The target is a transcriptional repressor from an unclassified member of the Acidobacteriota, and the sequence used may be a single domain of it.

Target sequence: MSDLNQVLRQSRQRRLVFEIVGRSHNHPTAHQVFDQARRRLPSISLGTVYRNLRRLAGQGRVKENKIGTKPARFEVPHRRHYHVWCVECGRLEDLALPYQVALDRRVQRLVRYRLEEHRMEFYGVCPSCRRRPNAKRARP

Starting binder, a 63-residue minibinder with two helices: SSEEFNDIIRRIVEEFDKLLEELLKVYNELDSPEEKEELVEAVKELIEAFEEFLAILFILRRQ

This is the structural model for those sequences.
């Protein structure tokens, strides 16, 4: 049986974790979420952050993205966007490229399916890793 | 702008936290364990609804 104080503390922790992921532009790792969270809730542990990220992911409110053995990157799901991964450090970024409806139109002429959408993920080496050759590579 | 939206979200969350603090005062004034448990369950439902609302707001911001 939980008292209301415990319910409120757990909700505040969960909402802070969700807010940090939701306002991030950089698809943070659990450690990066923790670093931001402890500025607001100094007593929060990394274990609590990770548990909340897993809970939010199980509820479909957060998406966990992985490449190879690199730490997972988290985002709030949103419609139709493209990703670019750094195969060396595992950084994940959204492309500013708008959804390419022209690609759907071209592919629609090649198939009998009624197309609904497409996704693209790109794999390369980020600016930081380009300055440090021979970094260990990752692939999906 | 995305900074203005994020500020609005922050204010909404702060007001919700204030609401929850008032509900804690009600909880502390209840004498019956059964009434306390009923309030706890009702607050859990309220929190769940609010978190769903936040999820919608973040989706709308990205559009």
């Amino acid at each position: 049986m939980s008292d209301l104080n415990q319910v409120l503390r757990q909700s505040r922790q969960r909402r802070l974790v969700f807010e940090i992921v939701g306002r991030s532009h950089n698809h943070p790792t659990a450690h990066q979420v923790f670093d931001q969270a402890r500025r607001r809730l100094p007593s929060i542990s990394l274990g609590t952050v990770y548990r909340n990220l897993r809970r939010l992911a199980g509820q479909g409110r957060v998406k966990e993205n992985k490449i190879g053995t690199k730490p997972a990157r988290f985002e709030v799901p949103h419609r139709r966007h493209y990703h670019v991964w750094c195969v060396e450090c595992g950084r994940l970024e959204d492309l500013a490229l708008p959804y390419q409806v022209a690609l759907d139109r071209r592919v629609q002429r090649l198939v009998r399916y009624r197309l609904e959408e497409h996704r693209m993920e790109f794999y390369g080496v980020c600016p930081s890793c380009r300055r440090r050759p021979n970094a260990k590579r990752a692939r999906p | 702008s995305s900074e203005e939206f994020n500020d609005i979200i922050r204010r909404i969350v702060e007001e919700f936290d204030k609401l929850l603090e008032e509900l804690l005062k009600v909880y502390n004034e209840l004498d019956s364990p059964e009434e306390k448990e009923e309030l706890v369950e009702a607050v859990k439902e309220l929190i769940e609804a609010f978190e769903e609302f936040l999820a919608i707001l973040f989706i709308l911001r990205r559009q």

The site runs mainly along a helical stretch of the target, from Leu4 to Arg23, where hydrophobic residues alternate with arginines. Target Arg61 and the loop from Val76 to Arg79 lie nearby. All structures and binding outcomes described here are computational predictions, and none has been measured. Changes always refer to binder residues, and each variant is made from, and compared with, the best design so far.

The first variant is Asp17Gln+Arg62Ser. Asp17, in the first helix, forms a salt bridge with target Arg15. Arg62, ending the second, hydrogen-bonds to the backbone of target Gly22 and Ser24 and rests against His78. Predicted binding is unchanged, so the starting design stays. Gln17 hydrogen-bonds to Arg15 and Ser62 still meets His78, which may be enough to replace the original interactions.

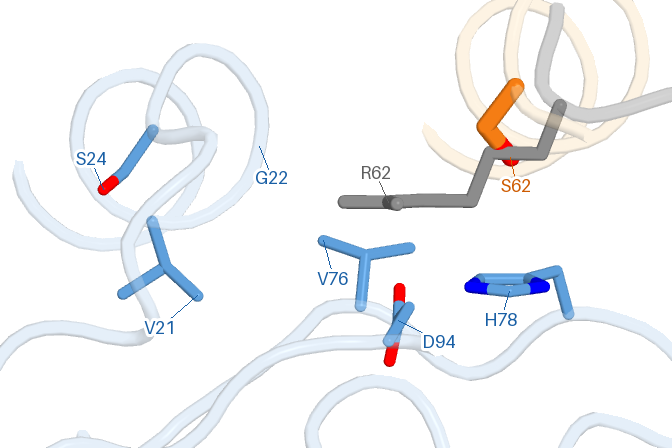
Arg62Ser near target Gly22, Ser24 and His78, with the old side chain in gray, the new one in orange and target residues in blue. The close-ups each come from a single predicted structure, whose polar contacts are dashed; a bond that most other predictions lack is treated as absent in the text.

Val13Ile lengthens a first-helix side chain that only grazes target Arg15. The change is expected to help and is carried forward. Ile13 packs against target Glu19, so the extra methyl group probably bridges a gap that valine leaves open.

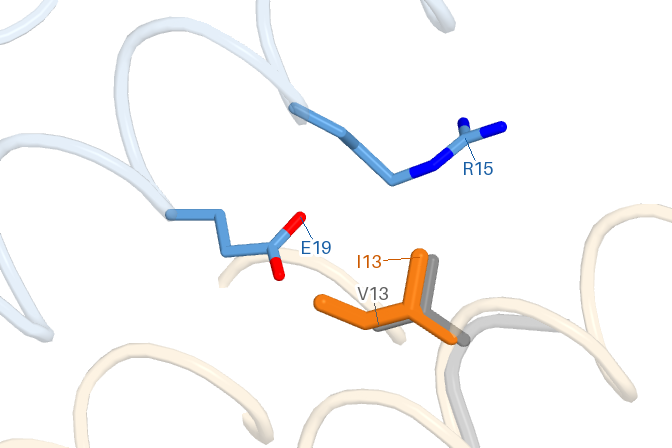
Val13Ile with target Arg15 and Glu19.

In Leu20Ile+Leu23Ala+Glu37Tyr, the original Leu20 lies against target Leu8, Leu23 skims target Leu4, and Glu37 has no lasting partner. This variant is a poorer predicted binder and is dropped. All three positions keep much the same contacts, which leaves the loss unexplained and no single change identifiable as its cause.

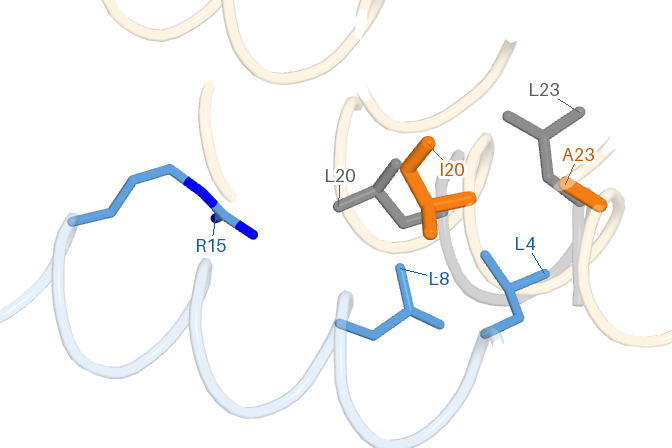
Leu20Ile and Leu23Ala with target Leu4, Leu8 and Arg15.

Arg10Met+Tyr27Leu alters both ends of the first helix's binding face. Arg10 pairs with target Glu19, although it sits near the like charges of Arg23 and Arg40, and Tyr27 covers target Leu4. Predicted binding is greatly reduced, and the binder can no longer be placed reliably on the target. Losing the salt bridge, the aromatic ring or both could be responsible.

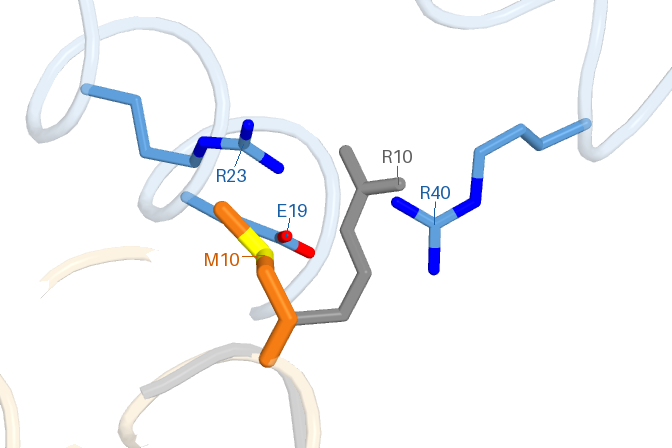
Arg10Met, laid onto the earlier design's pose, with target Glu19, Arg23 and Arg40.

Arg62Asn replaces a residue that now packs against and hydrogen-bonds to target His78 and forms a salt bridge with Asp94. The change makes no appreciable difference to predicted binding and is not kept. Asn62 retains only the packing against His78, suggesting that polar bonds at this exposed helix end contribute little.

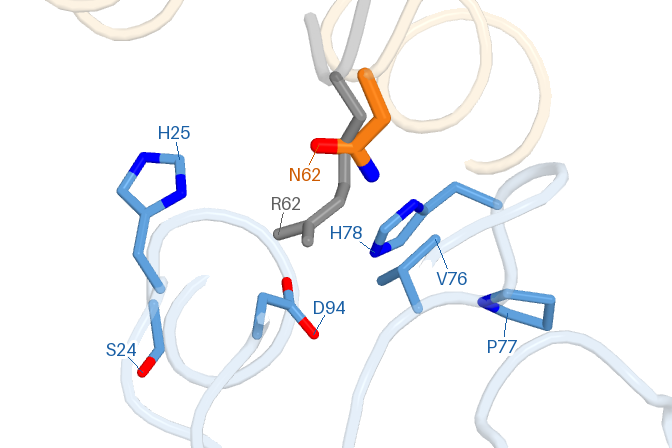
Arg62Asn with target His78, Asp94 and neighboring residues.

Glu52Leu+Arg62Gly removes the same arginine, together with a glutamate at the fringe of target Arg61. Predicted binding again holds level, and the Val13Ile design remains the best so far. Leu52 is as peripheral as the glutamate, and Gly62 merely brushes target Arg79. Neither original side chain appears essential.

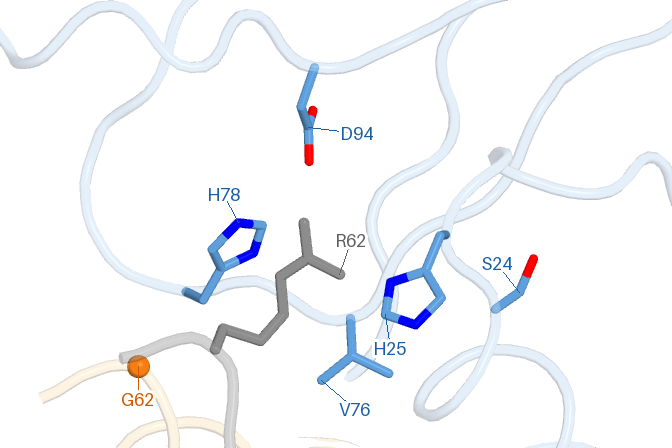
Arg62Gly with target His25, His78 and Asp94.

Phe50His+Leu54Pro changes the middle of the second helix, where both residues pack against target Arg15 and Leu54 also meets Phe18. The pair is expected to hurt severely and is discarded. No reliable binding arrangement emerges. Proline tends to break a helix, and histidine makes a hydrophobic surface more polar, but their effects cannot be separated here.

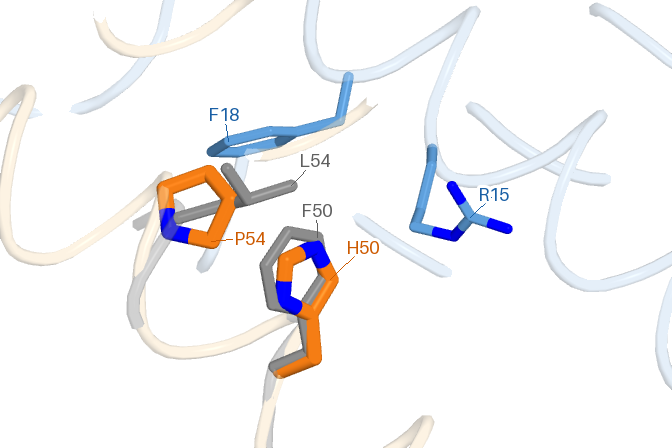
Phe50His and Leu54Pro with target Arg15 and Phe18.

Leu20Ile is next made alone, at the position facing target Leu8. It gives a much poorer predicted binder and is rejected. Ile20 still touches Leu8, so the contacts do not account for the loss. Isoleucine branches closer to the backbone and may fit this helical position less well. The earlier variant containing it loses less, so its other changes may partly compensate.

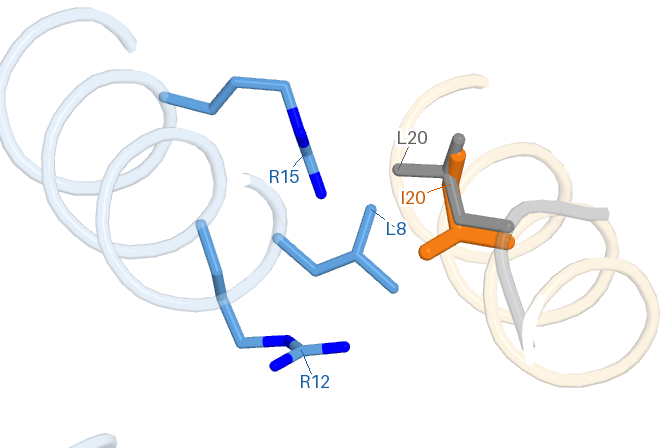
Leu20Ile with target Leu8, Arg12 and Arg15.

Asp17Asn+Ala55Phe neutralizes the aspartate paired with target Arg15 and enlarges an alanine that touches target Phe18 and Arg61. Predicted binding is improved, and both changes join Ile13 in the best design so far. Asn17 hydrogen-bonds to Arg15, while Phe55 keeps the alanine's partners and extends to target Val76 and Pro77. Filling this largely hydrophobic patch is a plausible source of the gain, although neither change is tested alone.

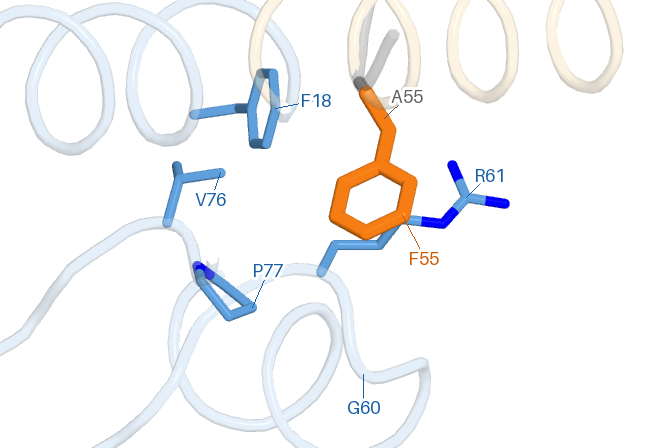
Ala55Phe with target Phe18, Arg61, Val76 and Pro77.

In Glu21Asp+Phe58Leu, the outgoing Glu21 has only marginal contact with target Leu8, whereas Phe58 lies against target Phe18 and Gly22. Predicted binding falls sharply, and the variant is set aside. Asp21 gains a salt bridge with target Arg12, and Leu58 touches Phe18 and Val76 but leaves Gly22. The new charge pair may be a poor exchange for the ring's broad surface.

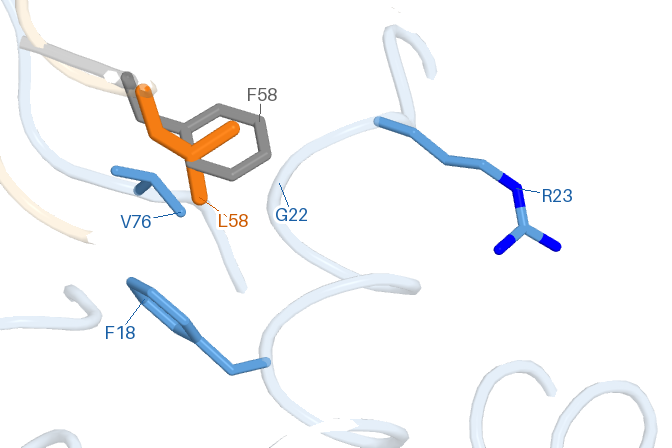
Phe58Leu with target Phe18, Gly22, Arg23 and Val76.

Glu52Asp+Arg62Asn shortens two side chains that at this stage only graze the target, at Arg61 and Arg79 respectively. The result is an equivalent predicted binder, which is not adopted. Asp52 forms a salt bridge with target Arg61, and Asn62 meets His78 and makes a backbone hydrogen bond with Arg79. Such rim interactions probably do little more than replace bonds to water.

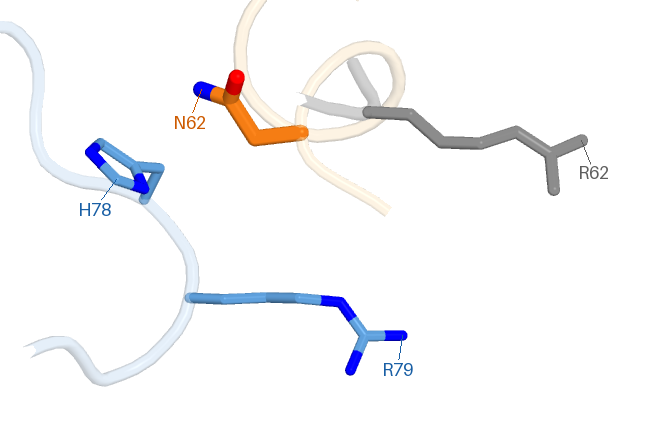
Arg62Asn with target His78 and Arg79.

Phe5Thr+Val40Thr+Glu51Asp involves a phenylalanine with no consistent target contact, a valine against target Leu4, and a glutamate that packs and forms salt bridges with target Arg14 and Arg15. Predicted binding is essentially unchanged, and none of these is retained. Thr5 stays off the interface and Thr40 only skims Leu4 and Val7. Asp51 preserves both salt bridges and adds a backbone hydrogen bond with target Arg61. Small gains and losses may cancel.

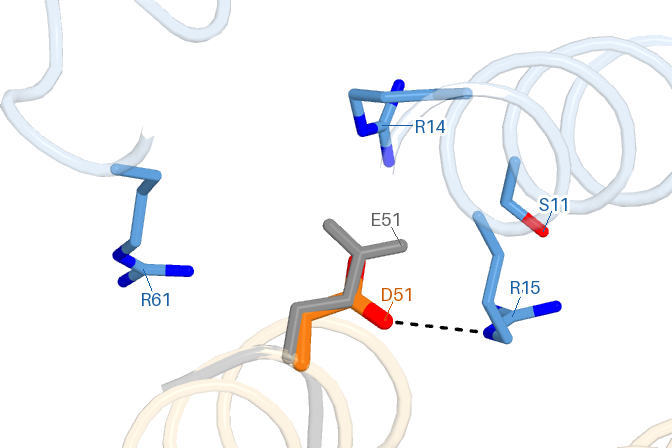
Glu51Asp with target Ser11, Arg14, Arg15 and Arg61.

Phe58Leu by itself replaces the ring lying on target Phe18 and Gly22. The change is expected to hurt, though less than it does with Glu21Asp, and Phe58 stays. Leu58 keeps both partners and adds Val76, so fit seems to matter more than the number of neighbors. A flat ring may better cover the surface left open by a glycine.

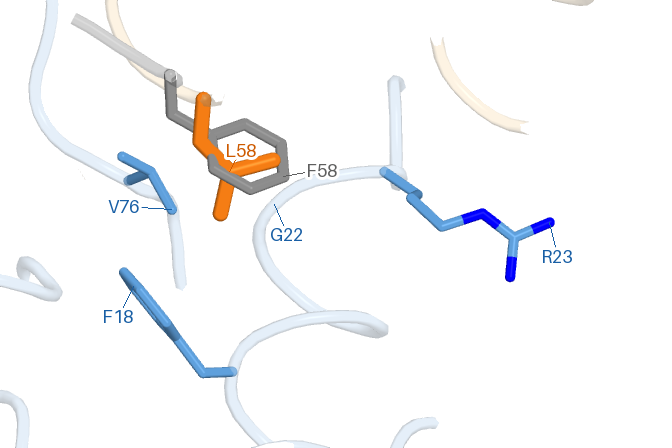
Phe58Leu with target Phe18, Gly22, Arg23 and Val76.

Arg62Asn is then made alone in the design carrying Phe55, where the arginine has only a glancing contact with target Arg79. It is expected neither to help nor to hurt, and is not kept. Asn62 is equally detached, consistent with the tolerance seen throughout at this position.

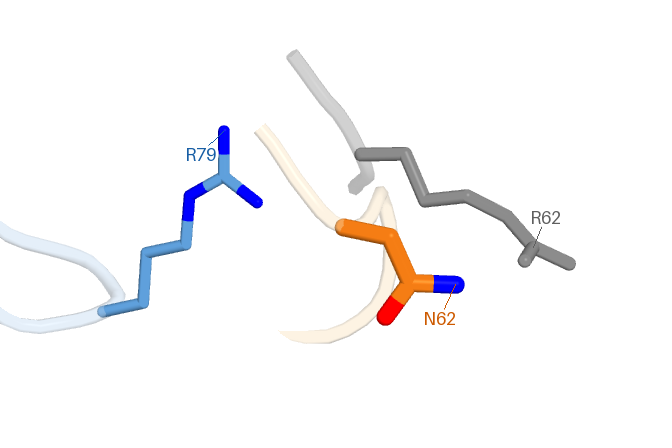
Arg62Asn with target Arg79.

Arg61Tyr changes the neighboring binder arginine, which currently has no stable target contact. Predicted binding stays about the same, as does the best design so far. Tyr61 finds no lasting partner either, so an aromatic ring apparently offers little without a surface to rest on.

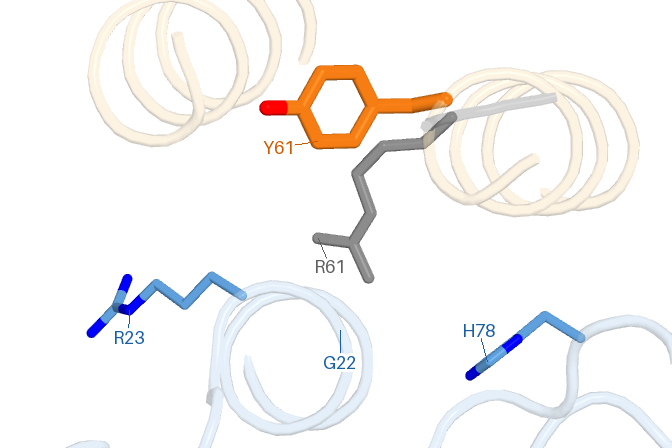
Binder Arg61Tyr with target Gly22, Arg23 and His78.

Asn17Glu+Val26Glu+Glu51Asp replaces the asparagine hydrogen-bonded to target Arg15, a valine away from the interface, and the glutamate paired with target Arg14 and Arg15. This variant is a better predicted binder, and all three changes are kept. Glu17 restores a salt bridge with Arg15, Asp51 maintains the pairing with both arginines, and Glu26 remains out of contact. Binder Ile13 now also packs against Arg15. Added negative charge may suit this arginine-rich site, but no one change can be credited.

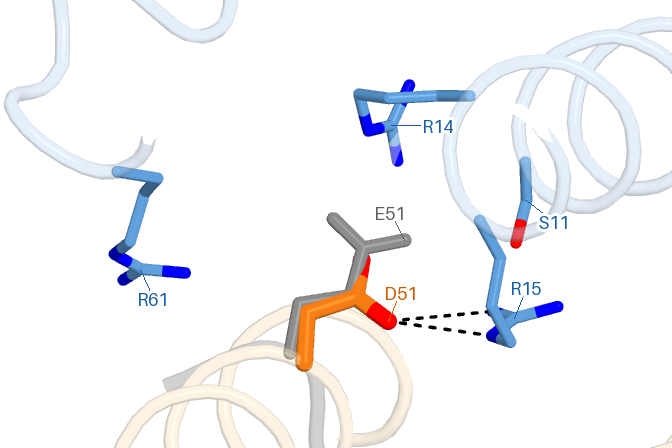
Glu51Asp with target Ser11, Arg14, Arg15 and Arg61.

This design is the best overall. It differs from the start by Val13Ile+Asp17Glu+Val26Glu+Glu51Asp+Ala55Phe, has a confidently modelled interface, and is a far better predicted binder.

Final sequence: SSEEFNDIIRRIIEEFEKLLEELLKEYNELDSPEEKEELVEAVKELIEAFDEFLFILFILRRQ

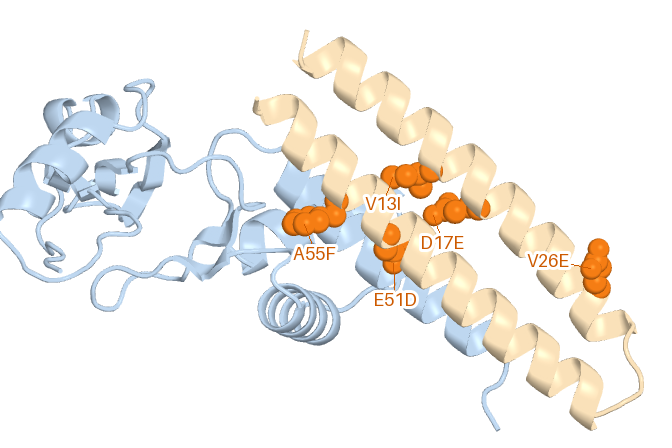
The final complex, with the target in pale blue, the binder in pale orange and side chains that differ from the start as orange spheres.

For this target, the predictions favor two intact helices that combine close hydrophobic packing with acidic partners for the target's arginines. At one end, binder Leu20, Leu24, Tyr27, Val40 and Val43 cover target Leu4 and Leu8. In the center, target Arg15 is surrounded by binder Ile13, Phe16, Phe50 and Leu54, with isoleucine preferred to valine at position 13. Binder Glu17 and Asp51 supply salt bridges to Arg15, and Asp51 also to Arg14, although neutral amides at position 17 appear tolerated. At the other end, aromatic rings at binder positions 55 and 58 suit the surface around target Phe18, Gly22 and Val76.

The predictions disfavor isoleucine at binder position 20 and leucine at 58, even though both keep their target contacts. They also argue against replacing Arg10 and Tyr27 together, or introducing His50 with Pro54. Binder positions 52, 61 and 62 accept the substitutions tried, and extra polar contacts at that edge bring no predicted gain.